Q: The target is a bacterial aldehyde-alcohol dehydrogenase, possibly just one domain of it: MSKTFDNGVICASEQSVIVVDSAYNAVRERFATHGGYLLQGKELKAVQDIILKNGALNAAIVGQPATKIAELAGFTVPADTKILIGEVSVVDETEPFAHEKLSPTLAMYRAKNFEDAVIKAEKLVEMGGIGHTSCLYTDQDKPA

The starting minibinder is: GEEELFNFFSSILPPDFEVLEVVLEKDGTVELVFVKVDKKGNPIGVNIIILSESEVEKLKAAQ

Structure prediction before any mutation:
Amino acid sequence: MSKTFDNGVICASEQSVIVVDSAYNAVRERFATHGGYLLQGKELKAVQDIILKNGALNAAIVGQPATKIAELAGFTVPADTKILIGEVSVVDETEPFAHEKLSPTLAMYRAKNFEDAVIKAEKLVEMGGIGHTSCLYTDQDKPA
Amino acid sequence: GEEELFNFFSSILPPDFEVLEVVLEKDGTVELVFVKVDKKGNPIGVNIIILSESEVEKLKAAQ
Repeated sequence: MSKTFDNGVICASEQSVIVVDSAYNAVRERFATHGGYLLQGKELKAVQDIILKNGALNAAIVGQPATKIAELAGFTVPADTKILIGEVSVVDETEPFAHEKLSPTLAMYRAKNFEDAVIKAEKLVEMGGIGHTSCLYTDQDKPA
Repeated sequence: GEEELFNFFSSILPPDFEVLEVVLEKDGTVELVFVKVDKKGNPIGVNIIILSESEVEKLKAAQ
């Protein structure tokens, strides 16, 4: 039903994607043609600087569309932009993109192979629990 | 197909991960959507790993 490059799989609650090296360039291009904006140069730094305020998630970006987040960071993206993409490599507290963002700001990691990708995925879960929080709201709204 | 890939990745991921979805693209790219599950069975953290056709074939051959 859903394609991963639309809102159906990569949504505001989805925080990261890990792409093996042999697929990385093809996936980058597919994101760029499906509403993904790859943050370039100073744009990446500008968004990194507004994800966190005083070490905590910046409430000003929560639930905001990609175009508004870019505006808050001081630049303009196409009106049809669905998600801002930060190409990052570090999975720890020093990388704002590795944290819970609750917004269309996707961290895109390169991995050497599947095993490396799983290691990165485990580290990202240790950073956040973002998807867990979203699932809890869904369960509470629809008690079984 | 996507069902066979779903079952395959379910069998090779660490036991505290669960596959939510597999998308197979026309060019052979596989998008693997999965969660880590805590001791109570609650999903914690949605992750997406994207694999080339060649990486998928390597994984299958290693089994």

A: All structures and binding effects here come from computation, not measurement.

Q: Is predicted binding better after the binder replacement E21R, or not?

A: Not better; about unchanged. E21, on the binder's first strand, only grazes the target's S2, and arginine merely brushes T4, V9 and D139. The binder's V23 picks up a contact with target K3, but the starting design remains the reference, the best so far, on which each variant is built.

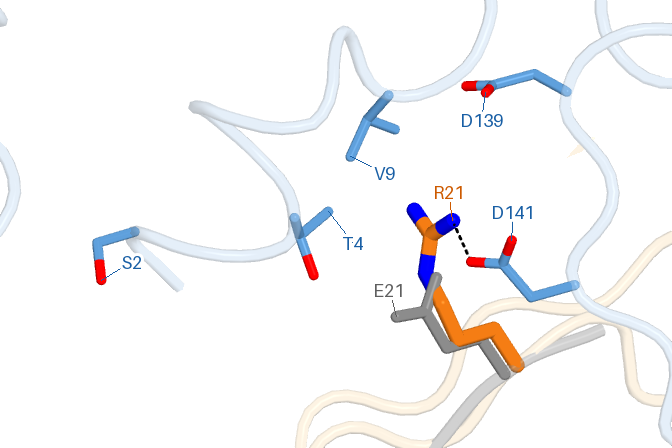
E21R near target S2, T4, V9 and D139, with the old side chain in gray, the new in orange and target residues in blue. Only one of the repeated predictions is pictured each time, with dashes for its possible hydrogen bonds; the discussion ignores those that don't recur across predictions.

Q: Is I48V predicted to be harmful or helpful to the complex?

A: Helpful. Position 48 lies on the binder's third strand, which pairs with a target strand. Isoleucine touches the target's I10 and V17. Valine gives up I10 but keeps V17 and the backbone hydrogen bond to I18. The smaller side chain may let the strands settle together more comfortably, though the contacts don't establish that. This variant becomes the reference.

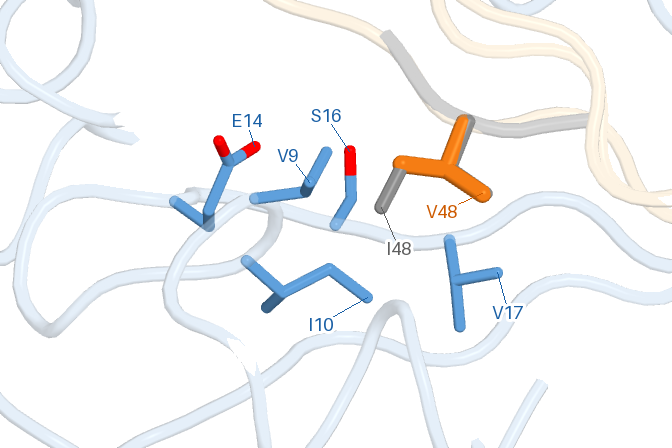
I48V with target I10, S16 and V17.

Q: Is modelled binding impaired by I49F?

A: Yes, severely. I49, also on the third strand, nestles among the target's I18, F114, A117 and V118. Phenylalanine loses I18 and reaches C135 and L136, and the binder shifts position. Some new contacts form, but binder D27 loses its salt bridge to target R30, and binder F34 and N47 leave target A121. The ring is probably too bulky for this pocket.

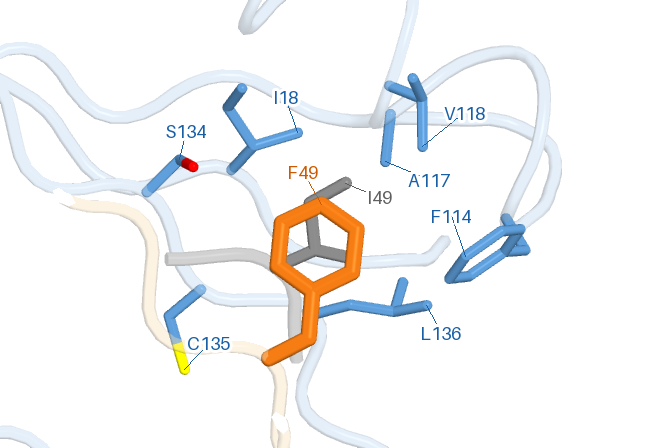
I49F among target I18, F114, A117, V118, C135 and L136.

Q: Is E21K likely to be harmful to binding?

A: Yes, likely very harmful. In the current reference, which carries I48V, E21 forms a salt bridge with the target's K3. Lysine cannot make that pairing and only skims N7. Losing the bridge and bringing a positive charge near K3 plausibly accounts for the drop.

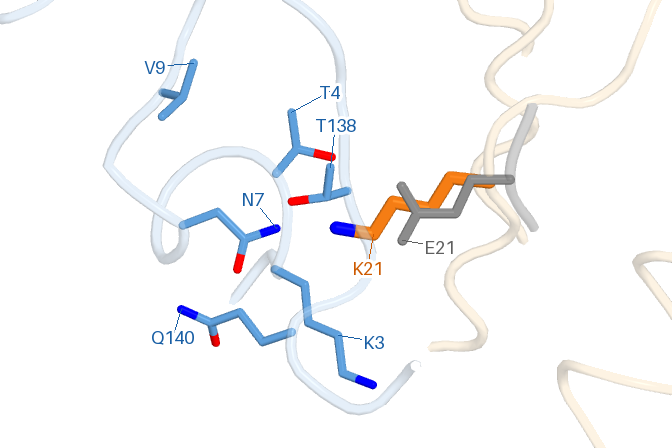
E21K near target K3 and N7.

Q: True or false: compared with the reference, L13M changes predicted binding very little.

A: False; it deteriorates. L13 sits in the loop after the binder's first helix and rests against the target's F114. Methionine touches F114 too, so no lost contact explains the result. Perhaps the branched, less flexible leucine fits the ring better.

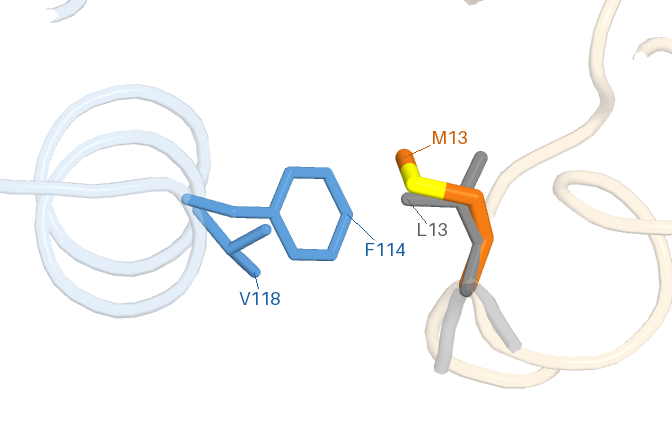
L13M beside target F114 and V118.

Q: Might E21R, now combined with I48V, be expected to bind the target more poorly?

A: Yes, much poorer binding is expected. Arginine reaches the target's D139 but forfeits the salt bridge to K3. The same replacement was neutral in the starting design, where E21 had no such bridge. The cost of a positive residue here therefore seems to depend on what the glutamate is already doing.

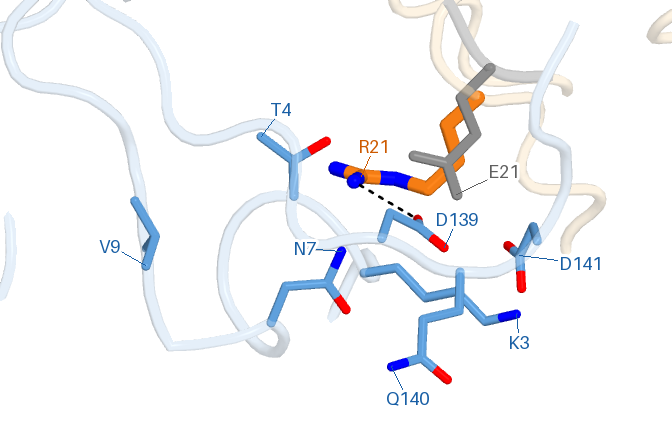
E21R in the I48V background, near target K3 and D139.

Q: Is computed binding better after I49V, or not?

A: Not. It's worse. Valine still meets the target's I18 and A117 but no longer reaches F114 or V118. Trimming one carbon helped at position 48, yet here it appears to leave the pocket underfilled. With phenylalanine also failing, isoleucine looks well matched in size.

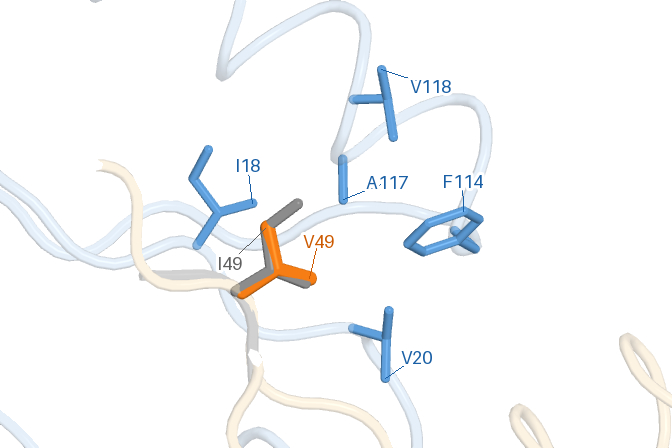
I49V among target I18, F114, A117 and V118.

Q: In the predictions, is P14A harmful or helpful to the complex?

A: Harmful. The loop residue P14 leans on the target's V118, whereas alanine makes no lasting contact. Binder F34 also loses touch with target A121. Proline probably supplies both a small hydrophobic surface and stiffness for the loop.

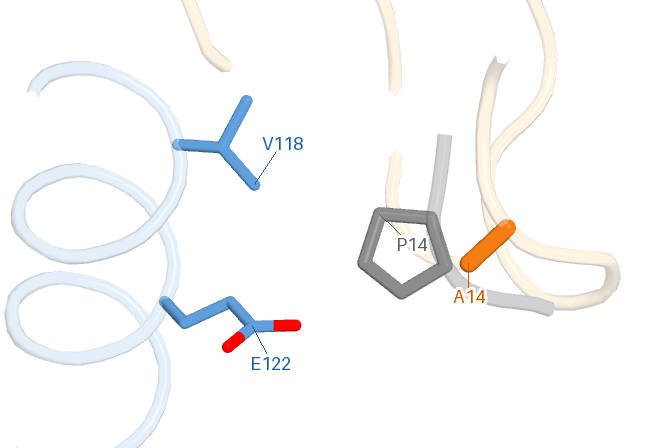
P14A near target V118 and E122.

Q: Is predicted binding impaired by V46T?

A: Not at all; it's enhanced. V46, on the third strand, has only a glancing contact with the target's E14. Threonine lightly touches C11, A12, E14 and V125, and binder F17 gains a contact with target V118. Threonine keeps valine's strand-friendly branching and adds a hydroxyl, which may suit this partly polar spot, although no new hydrogen bond appears. The reference now carries I48V and V46T.

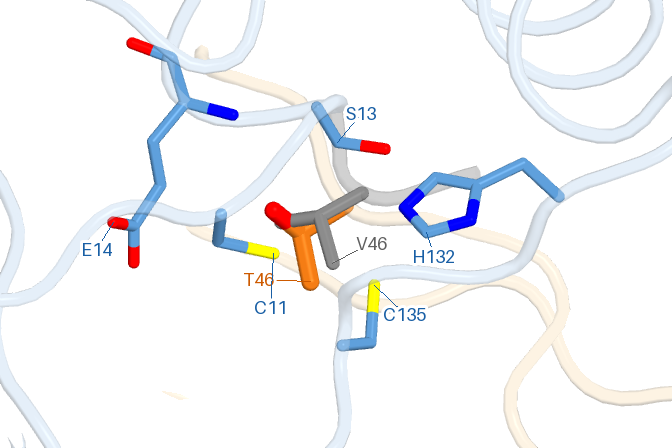
V46T near target C11, S13 and E14.

Q: Is L13F likely to be harmful to binding?

A: Yes, likely harmful. Phenylalanine keeps the contact with the target's F114, and binder L51 gains one. However, binder L32 loses F114, while binder E25 and T29 let go of target R30. The larger ring may disturb the surrounding packing. As with methionine, simply touching F114 seems not to be enough.

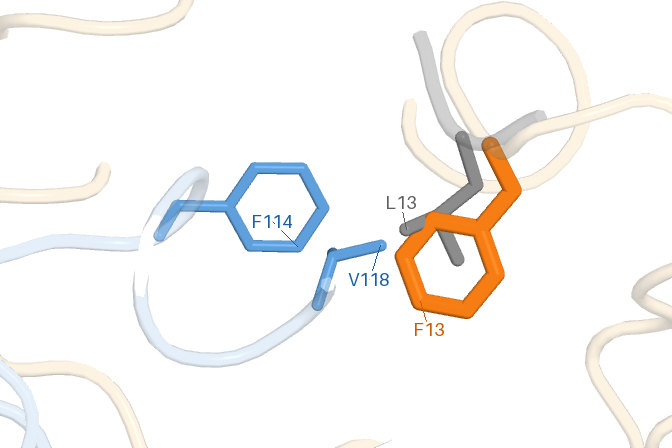
L13F beside target F114 and V118.

Q: True or false: relative to the reference, V35E changes modelled binding very little.

A: True. Position 35 is on the binder's second strand, and neither valine nor glutamate holds any contact with the target, which presumably is why a new charge is tolerated. The reference stays as it is.

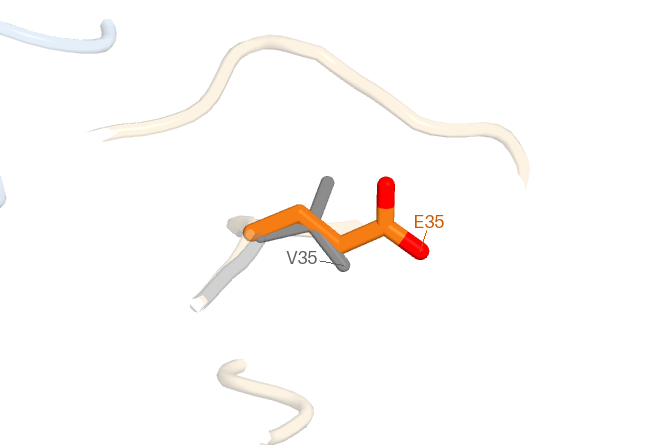
V35E, with the old binder laid onto the new pose and no target residue close enough to be drawn.

Q: Might the F34Y variant be expected to bind more poorly?

A: Yes, it should bind far more poorly. F34, on the second strand, lies against the target's A121, and so does tyrosine. But two other hydrophobic contacts vanish: binder F17 with target V118, and binder I44 with target V125. The added hydroxyl may be hard to accommodate in this close, nonpolar packing against the target helix.

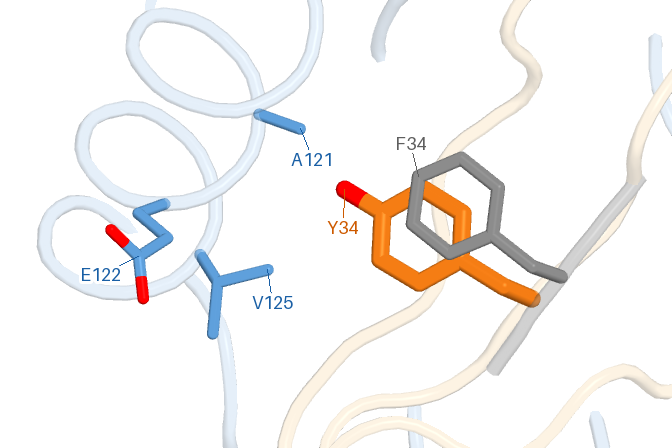
F34Y with target A121, E122 and V125.

Q: Is predicted binding better after I50V, or not?

A: Not better; essentially unchanged. On the third strand, valine retains the backbone hydrogen bonds to the target's I18 and V20 and the side-chain contacts with V19 and V27. Only the contact with V17 goes, and it appears dispensable. The reference keeps I50.

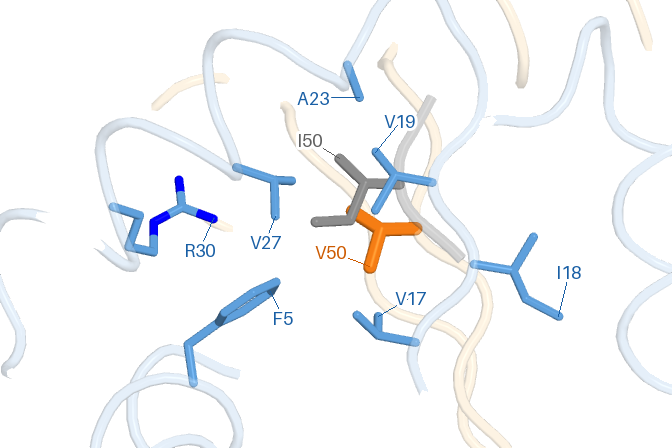
I50V with target V17, I18, V19 and V27.

Q: Is L32N computed to be harmful or helpful to the complex?

A: Very harmful. From the second strand, L32 helps enclose the target's F114. Asparagine makes no stable target contact, and binder F34 loses target A121. Binder L51 moves into contact with F114, without rescuing the variant. A polar amide is probably a poor fit in this hydrophobic cluster.

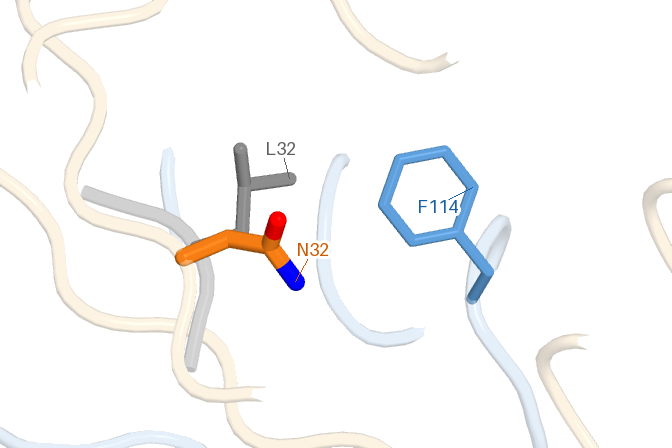
L32N beside target F114.

Q: Is modelled binding impaired by K36S?

A: Yes, impaired. K36, on the second strand, lies along the target's E122 and V125 and forms salt bridges with E122 and E126. Serine retains only V125. Binder F17 gains a contact with target A121, but that apparently cannot make up for losing a long, positive side chain beside two glutamates.

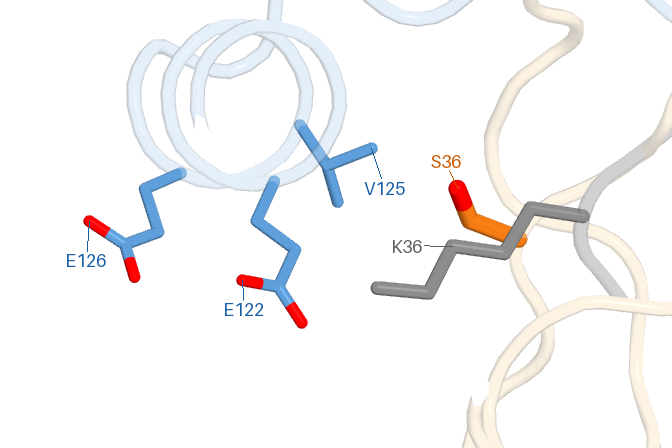
K36S with target E122, V125 and E126.

Q: Is T29D likely to be harmful to binding?

A: Yes, likely harmful. T29, on the second strand, hydrogen-bonds to the target's R30. Aspartate turns this into a salt bridge, yet binder F17 loses its contact with target V118. The contacts give no clear cause. The binder already has E25, D27 and E31 around R30, so another acid may add more repulsion than attraction.

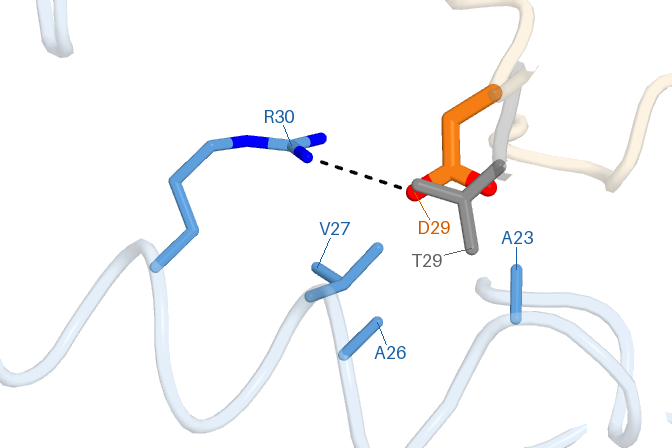
T29D near target A26, V27 and R30.

Q: Which design comes out best overall?

A: The one with I48V and V46T. It is predicted to bind far better than the starting design, with a confidently modelled interface. Its sequence is: GEEELFNFFSSILPPDFEVLEVVLEKDGTVELVFVKVDKKGNPIGTNVIILSESEVEKLKAAQ

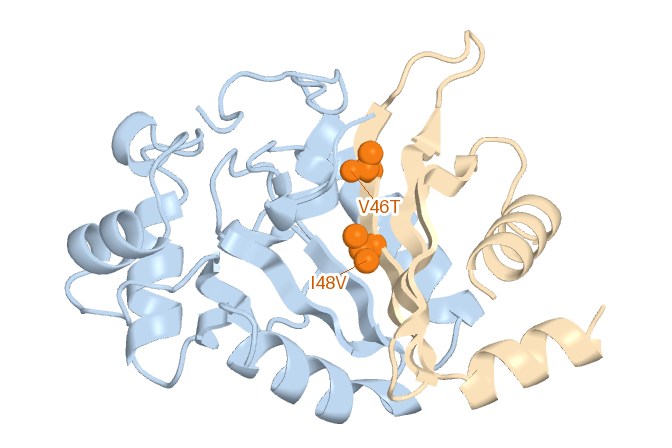
The whole final complex, with the target in pale blue, the binder in pale orange and the side chains that differ from the start as orange spheres.

Q: What does this target want from a binder?

A: The predictions favor a strand that pairs with the target's I18 and V20 through the backbones of binder positions 48 and 50. Valine is preferred to isoleucine at 48, either serves at 50, and threonine beats valine at 46. Position 49 does best with isoleucine, rather than the smaller valine or the larger phenylalanine.

They also favor closely fitted hydrophobic cover for the target helix bearing F114, V118 and A121. Binder F9, I12, L13, L32, I49 and L59 surround F114, P14 and F17 meet V118, and F34 sits on A121. Leucine at 13 and 32, proline at 14 and phenylalanine at 34 outperform every alternative tried.

Around that core, the predictions favor lysine at binder position 36, facing the target's E122 and E126, and threonine at 29, among the acids that engage target R30. Glutamate is the safer choice at 21, where it can pair with target K3, although that bridge is not present in every model. Position 35, away from the target, tolerates a charge.

What they disfavor is extra bulk at 13 or 49, polar groups at 32 or 34, a positive residue that displaces the bridge to K3, and one more acid beside R30, even when it makes a salt bridge of its own.